# Fitting a nanobody to the helices and loop of CARD17P

This site on putative caspase recruitment domain-containing protein 17P (CARD17P) poses two chemical problems. Its helices mix nonpolar surface with acidic side chains, while a neighboring stretch, rich in glycine, serine and threonine, offers plenty of polar groups but little to bury. A nanobody has to suit both at once.

Target sequence: MADKVLKEKRKQFIRSVGEGTINGLLGELLETRVLSQEEIEIVKCENATVMDKARALLDSVIRKGAPACQICITYICEEDSHLAGTLGLSAGPTSGNHLTTQDSQIVLPS

Starting nanobody: DVQLVESGGGLVQPGGSLRLSCAASGFTFKYFLNGWFRQAPGKEREFIGAISPLGGSTYYAVSEKGRFTISRDNSKNTLYLQMNSLRPEDTAVYYCAAGNYTLGDPDSREVYDYWGQGTLVTVSS

The predicted pose of the binder on its target:
């Protein structure tokens, strides 16, 4: 479950995340309606340091549940590959012998 | 609360086609690994294929190449399985699933946290 993953990585996230990724995550969480505009403003305006913003963001998302946490994981993996690597979050198959190639499967599989 | 609801199952003649739908509520599909599985009577649940989060990359079981197509319509928050050239051995309960493969491959049932209740597809003359 995605909330367990974020709880496990909480300390490392807080130490490693940059303000750009925090702002990107807040934008995504607003667009998906996980956080309200008021909740976004609280994270940004009531937390002075990047680390305090990171704590407030992550703890708010964890309280919202596993689907909300999944949005964060997906955003990190797609938009901040360095942070994803630091946290041990990697997308994609680890074994592919039993799967067809994904490069040719955009629209019409053969 | 997360819910997945399959629809579009039913009786179809051999050689026919059928499109299954999976509607999600309580979250947005595009952030999840989305998969289709099926379970025939007396058999284990079998991977059909999956579509990756955001990027839209698709994965299929080697045995299903060419007959089945997975797609996602993010505007409708709906996952689809297009099945063509259906055979009696395709008779099964079809399940959609949502998960995360940060710890595993898309064909592993254990990377999927959410499952629908299934829709029955019967291929018979």
């Amino acid at each position: 479950m995605a909330d367990k993953v974020l709880k496990e990585k909480r300390k490392q996230f807080i130490r490693s995340v940059g303000e750009g990724t925090i702002n990107g995550l807040l934008g995504e969480l607003l667009e998906t309606r996980v956080l309200s505009q008021e909740e976004i403003e609280i994270v940004k305006c009531e937390n002075a340091t990047v680390m305090d913003k990171a704590r407030a963001l992550l703890d708010s998302v964890i309280r919202k549940g596993a689907p909300a946490c999944q949005i964060c994981i997906t955003y990190i993996c797609e938009e901040d590959s360095h942070l994803a690597g630091t946290l041990g979050l990697s997308a994609g198959p680890t074994s592919g012998n039993h799967l067809t190639t994904q490069d040719s499967q955009i629209v019409l599989p053969s | 609360d997360v819910q997945l609801v399959e629809s579009g199952g039913g009786l179809v003649q051999p050689g026919g086609s059928l499109r299954l739908s999976c509607a999600a509520s309580g979250f947005t599909f595009k952030y999840f690994l989305n998969g289709w599985f099926r379970q025939a009577p007396g058999k284990e649940r079998e991977f059909i294929g999956a579509i990756s989060p955001l990027g839209g990359s698709t994965y299929y079981a080697v045995s299903e190449k060419g007959r089945f197509t997975i797609s996602r319509d993010n505007s409708k928050n709906t996952l689809y399985l297009q099945m063509n050239s259906l055979r009696p051995e395709d008779t099964a309960v079809y399940y959609c699933a949502a998960g995360n493969y940060t710890l595993g491959d898309p064909d592993s049932r254990e990377v999927y946290d959410y499952w629908g209740q299934g829709t029955l597809v019967t291929v018979s003359s």

All structures and binding outcomes here are computed, not measured. Numbering is sequential along each chain, with no antibody scheme. Each variant is built on the current lead and compared with it, and its substitutions are dropped unless it takes over.

## D105→P

In the binder's CDR3, D105 rests against target P93 and T94 and hydrogen-bonds to the latter. Proline leaves predicted binding about the same. The pose shifts and P105 meets target S95, suggesting that the aspartate's bonds are dispensable.

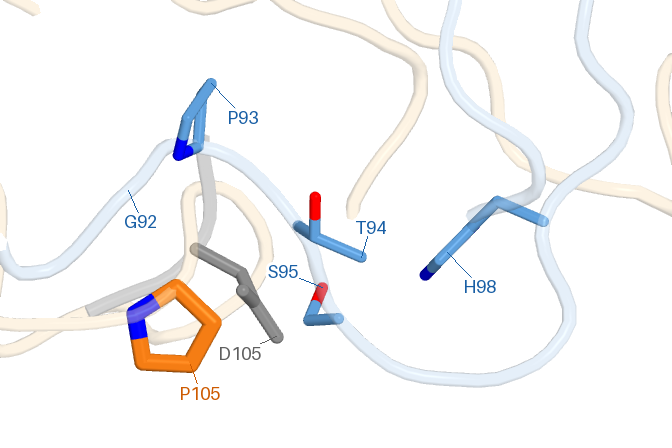
D105→P near target P93, T94 and S95, with the old side chain gray, the new one orange and target residues blue. Dashes in these pictures mark polar contacts in a single prediction; the description keeps to bonds found in a majority of the models.

## F32→S

F32, in CDR1, lies against helical target residues P67 and Q70. Serine is disfavored by the calculation, and no reliable pose emerges. Its small, polar side chain probably cannot cover the same surface.

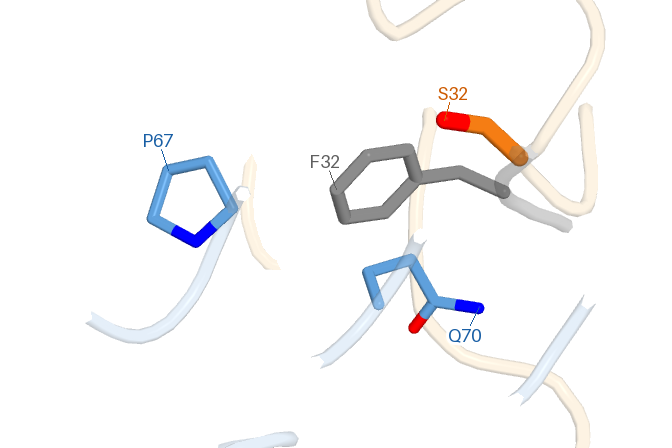
F32→S beside target P67 and Q70.

## F32→H

Histidine offers a different ring where F32 meets target P67 and Q70. The result is a predicted loss, with the binder's placement uncertain. Together with serine, this suggests a need for nonpolar bulk.

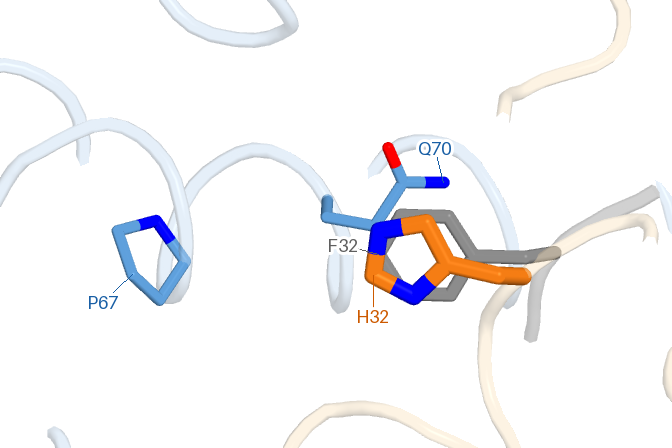
F32→H beside target P67 and Q70.

## G99→Y/D105→Y/Y114→H

Three CDR3 residues change: G99 grazes target Q70, D105 contacts target P93 and T94, and Y114 leans on target M1. This variant is a poorer predicted binder and lacks a convincing pose. Tyrosine may not fit in glycine's space, but the effects cannot be separated.

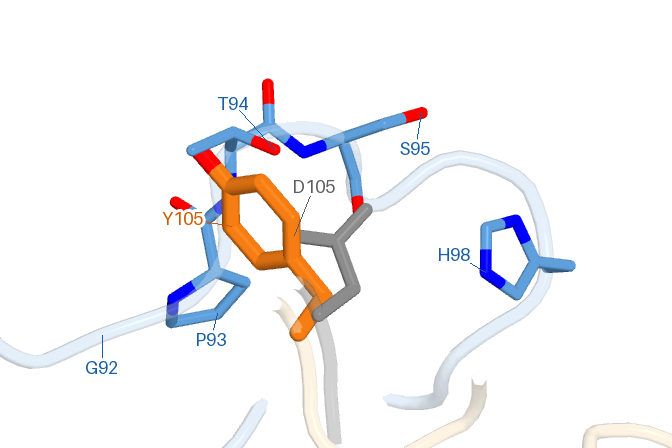
D105→Y, laid onto the lead's pose, near target P93, T94 and S95.

## Y31→W

In CDR1, Y31 touches target E28, T32, I71 and T74. It hydrogen-bonds to that glutamate, and its backbone bonds to target Q70 and T74. Tryptophan is expected to reduce affinity. No dependable pose is found, perhaps because the larger ring fits poorly and lacks tyrosine's hydroxyl.

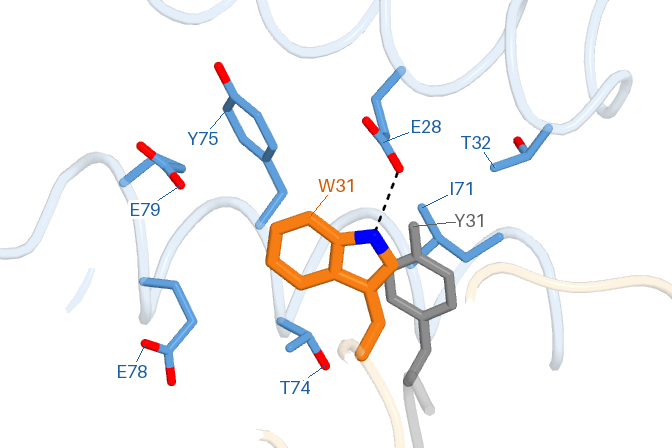
Y31→W among target E28, T32, I71 and T74.

## D105→G

Glycine removes the side chain of D105, which sits against target P93 and T94. Predicted binding is essentially unchanged. G105 makes no lasting target contact, so the aspartate's interactions may barely repay the cost of shedding water.

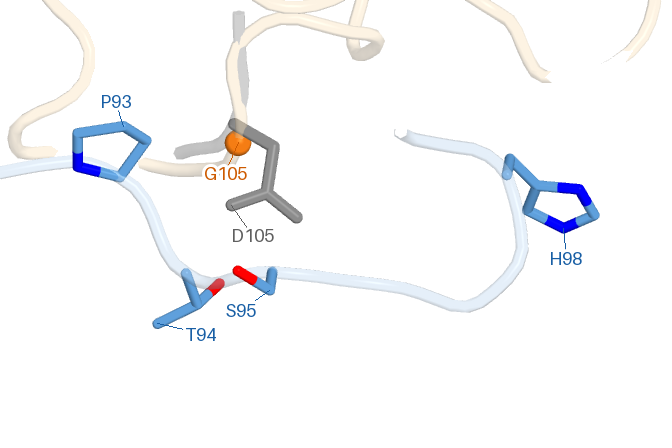
D105→G near target P93, T94 and S95.

## D107→K

This substitution reverses the charge of a CDR3 residue that touches target L99. It is predicted to destabilize the complex, and the pose becomes uncertain. A contact with leucine does not explain the preference for aspartate.

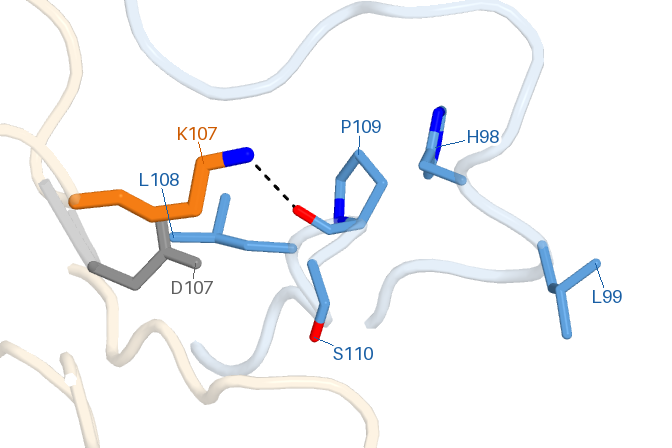
D107→K near target H98 and L99.

## P106→R

P106, in CDR3, nestles against target P93 and L99. With arginine, the calculation shows no clear preference. R106 finds no steady partner, and binder D105 loses a hydrogen bond to target T94, suggesting a forgiving part of the loop.

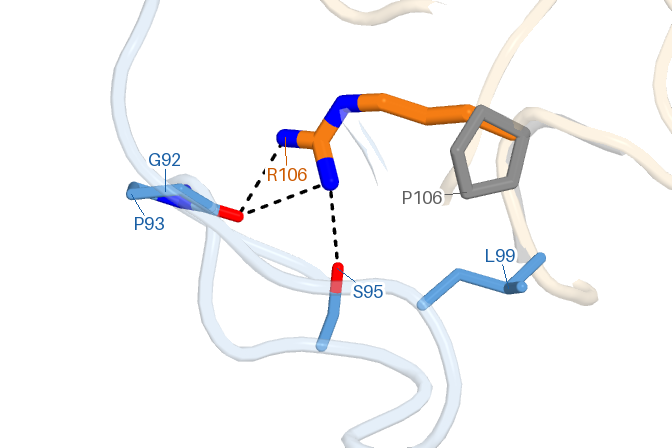
P106→R near target P93 and L99.

## Y59→D/N100→P/P106→W

Y59 in CDR2 touches target P93. In CDR3, N100 hydrogen-bonds to target Q70, and P106 contacts target P93 and L99. Changing all three brings a predicted loss, with no trustworthy pose. Lost aromatic surface, a constrained backbone or added bulk could each be responsible.

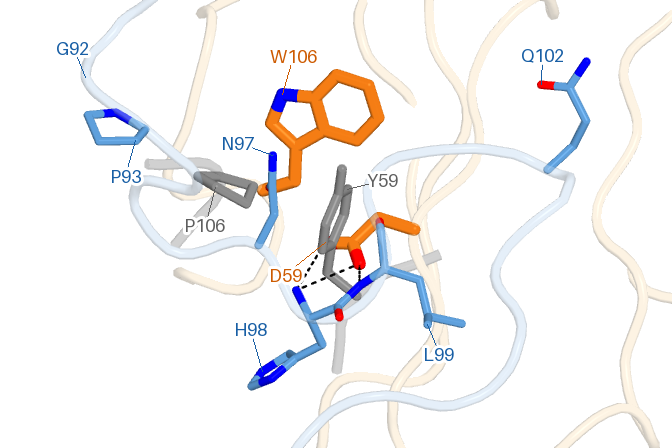
Y59→D and P106→W near target P93, L99 and Q102.

## F27→L

F27, in CDR1, sits against target P67. Leucine is strongly favored by the calculation, and this variant becomes the current lead. L27 keeps that contact. Elsewhere, binder N100 and D105 lose hydrogen bonds to target Q70 and T94, respectively, and binder D107 leaves target L99. These changes do not explain the gain, though a smaller side chain may let CDR1 settle more comfortably.

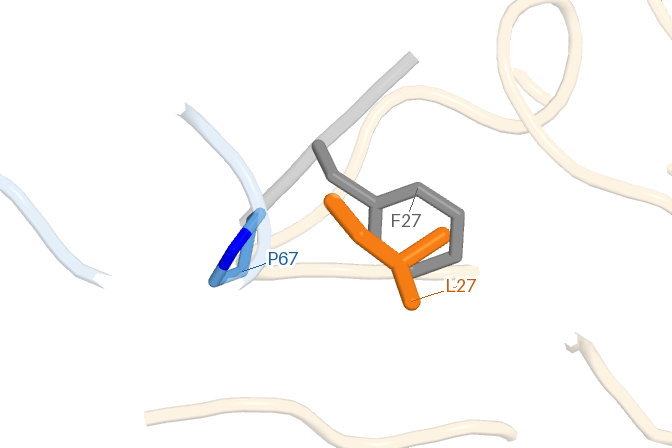
F27→L beside target P67.

## D105→P on the L27 background

In the current lead, D105 touches and hydrogen-bonds to target S95. Proline is now expected to enhance affinity and is carried forward. P105 only brushes that serine, and binder Y101 loses contact with target A91. The benefit may come from restraining CDR3, in a way that depends on context, since the same substitution was neutral alongside F27.

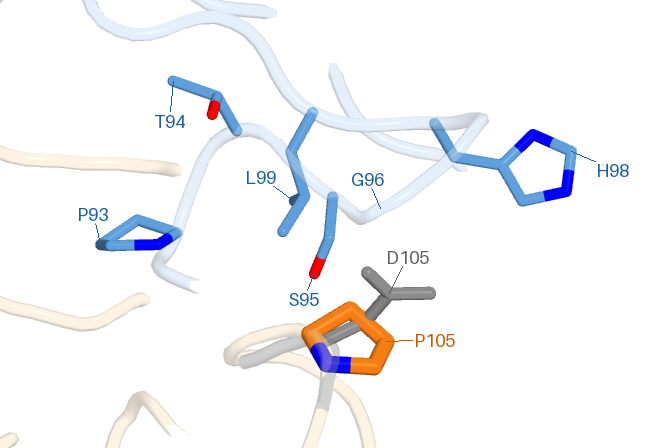
D105→P near target T94, S95 and G96.

## P53→L

P53, in CDR2, presses against helical target residue T74. Leucine produces a large predicted loss. It still reaches the threonine, but the pose shifts: binder Y101 gains target S90, while binder L27 loses target P67. Extra bulk or a looser backbone may pull the binder out of register.

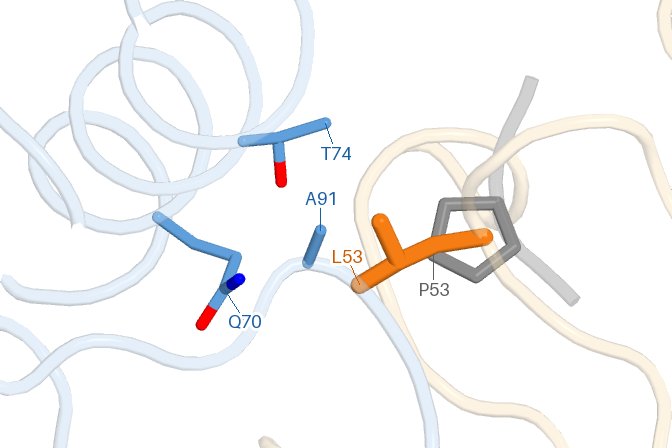
P53→L near target Q70, T74 and A91.

## Y59→L

Y59 now rests on target strand residue T101. The leucine variant is a poorer predicted binder. L59 touches target P93 instead, and binder P106 loses target L99. A broad aromatic ring probably covers the strand better.

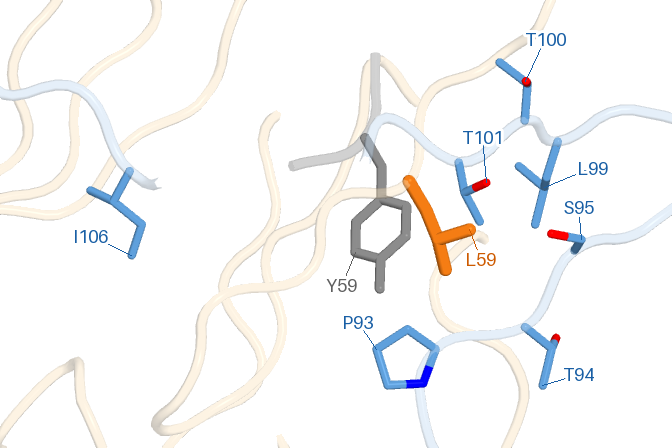
Y59→L near target P93, L99 and T101.

## Y31→A/Y101→W/G104→S

Y31 spans the target helices from E28 to T74. In CDR3, Y101 hydrogen-bonds to target E78 and touches target G92, while G104 has no regular partner. The combination is heavily disfavored by the calculation and yields no reliable pose. Removing Y31's ring is a plausible cause, though this variant does not isolate it.

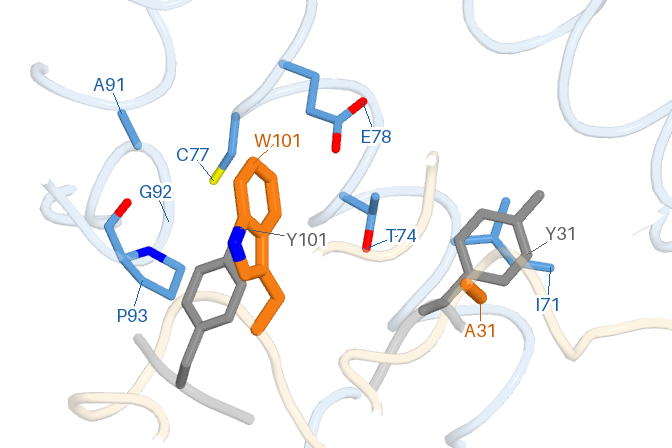
Y31→A and Y101→W near target I71, T74, E78 and G92.

## T28→L/S52→A/Y101→R

Neither T28 in CDR1 nor S52 in CDR2 consistently touches the target, whereas Y101 engages target E78 and G92. Together the substitutions are predicted to stabilize the complex, and all three join the current lead.

L28 reaches target T32, while A52 still has no steady contact. R101 lies against target A91 and hydrogen-bonds to target T94 and the G92 backbone, and binder T102 gains target S90. Added nonpolar contact and better bonding to the loop may both help, but no single substitution can take the credit.

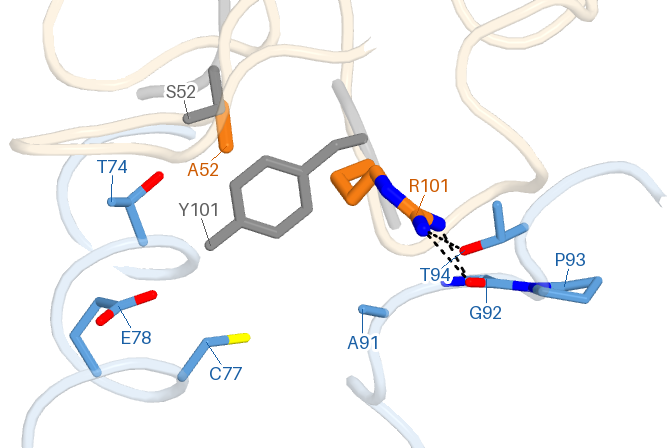
Y101→R and S52→A with target E78, A91, G92 and T94.

## P105→S

P105 now leans on target T94. Serine makes little difference to predicted affinity. It keeps that contact and adds hydrogen bonds to target S95 and the P93 backbone. Desolvation and greater loop freedom may offset the new bonds.

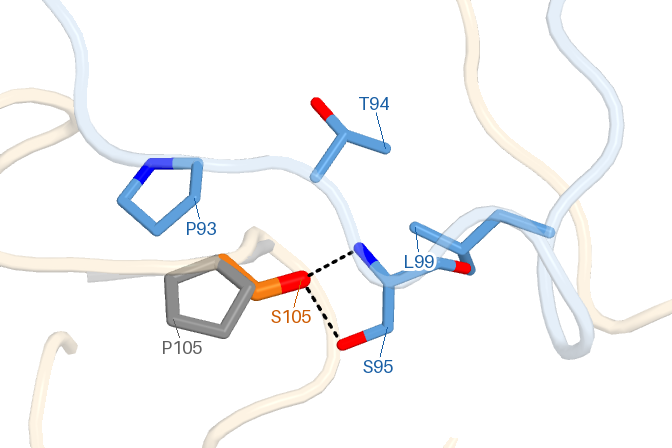
P105→S near target P93, T94 and S95.

## L27→Y/G99→R/P105→V

Binder L27 contacts target P67, G99 skims target Q70, and P105 touches target T94. Replacing them is expected to reduce affinity sharply, and the binder has no well-defined placement. A ring at position 27 or crowding at 99 could be to blame, but neither is tested alone here.

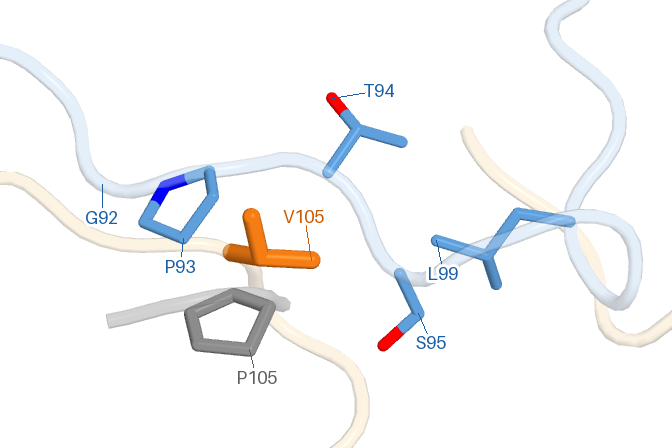
P105→V, laid onto the lead's pose, near target P93, T94 and S95.

## The final design

The best design carries F27→L/T28→L/S52→A/Y101→R/D105→P. It is a far better predicted binder than the start, with a confidently modelled interface.

Final sequence: DVQLVESGGGLVQPGGSLRLSCAASGLLFKYFLNGWFRQAPGKEREFIGAIAPLGGSTYYAVSEKGRFTISRDNSKNTLYLQMNSLRPEDTAVYYCAAGNRTLGPPDSREVYDYWGQGTLVTVSS

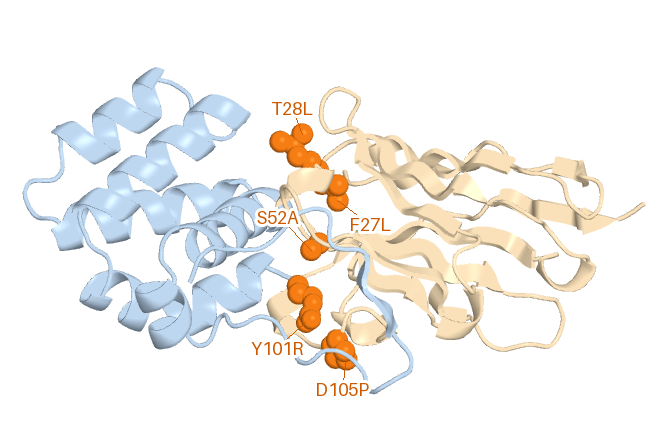
The final complex, with the target pale blue, the binder pale orange and side chains that differ from the start as orange spheres.

## What this target wants

At the helices, the predictions favor closely fitted, largely nonpolar side chains: binder L27 and F32 on target P67, Y31 reaching target E28, and compact P53 by target T74. Along the strand, they favor tyrosine over leucine at binder position 59, while binder T58, Y60 and V62 pair their backbones with target Q102, T100 and H98.

Binder R101 on the target loop and L28 on target T32 are favored as a package with A52. Binder positions 105 and 106 appear more tolerant: proline and serine perform similarly at 105, where extra hydrogen bonds bring no clear predicted gain.

The calculations argue against serine or histidine at binder position 32, tryptophan at 31, leucine at 53 and lysine at 107. Large replacements for binder G99 also merit caution, although they appear only alongside other substitutions.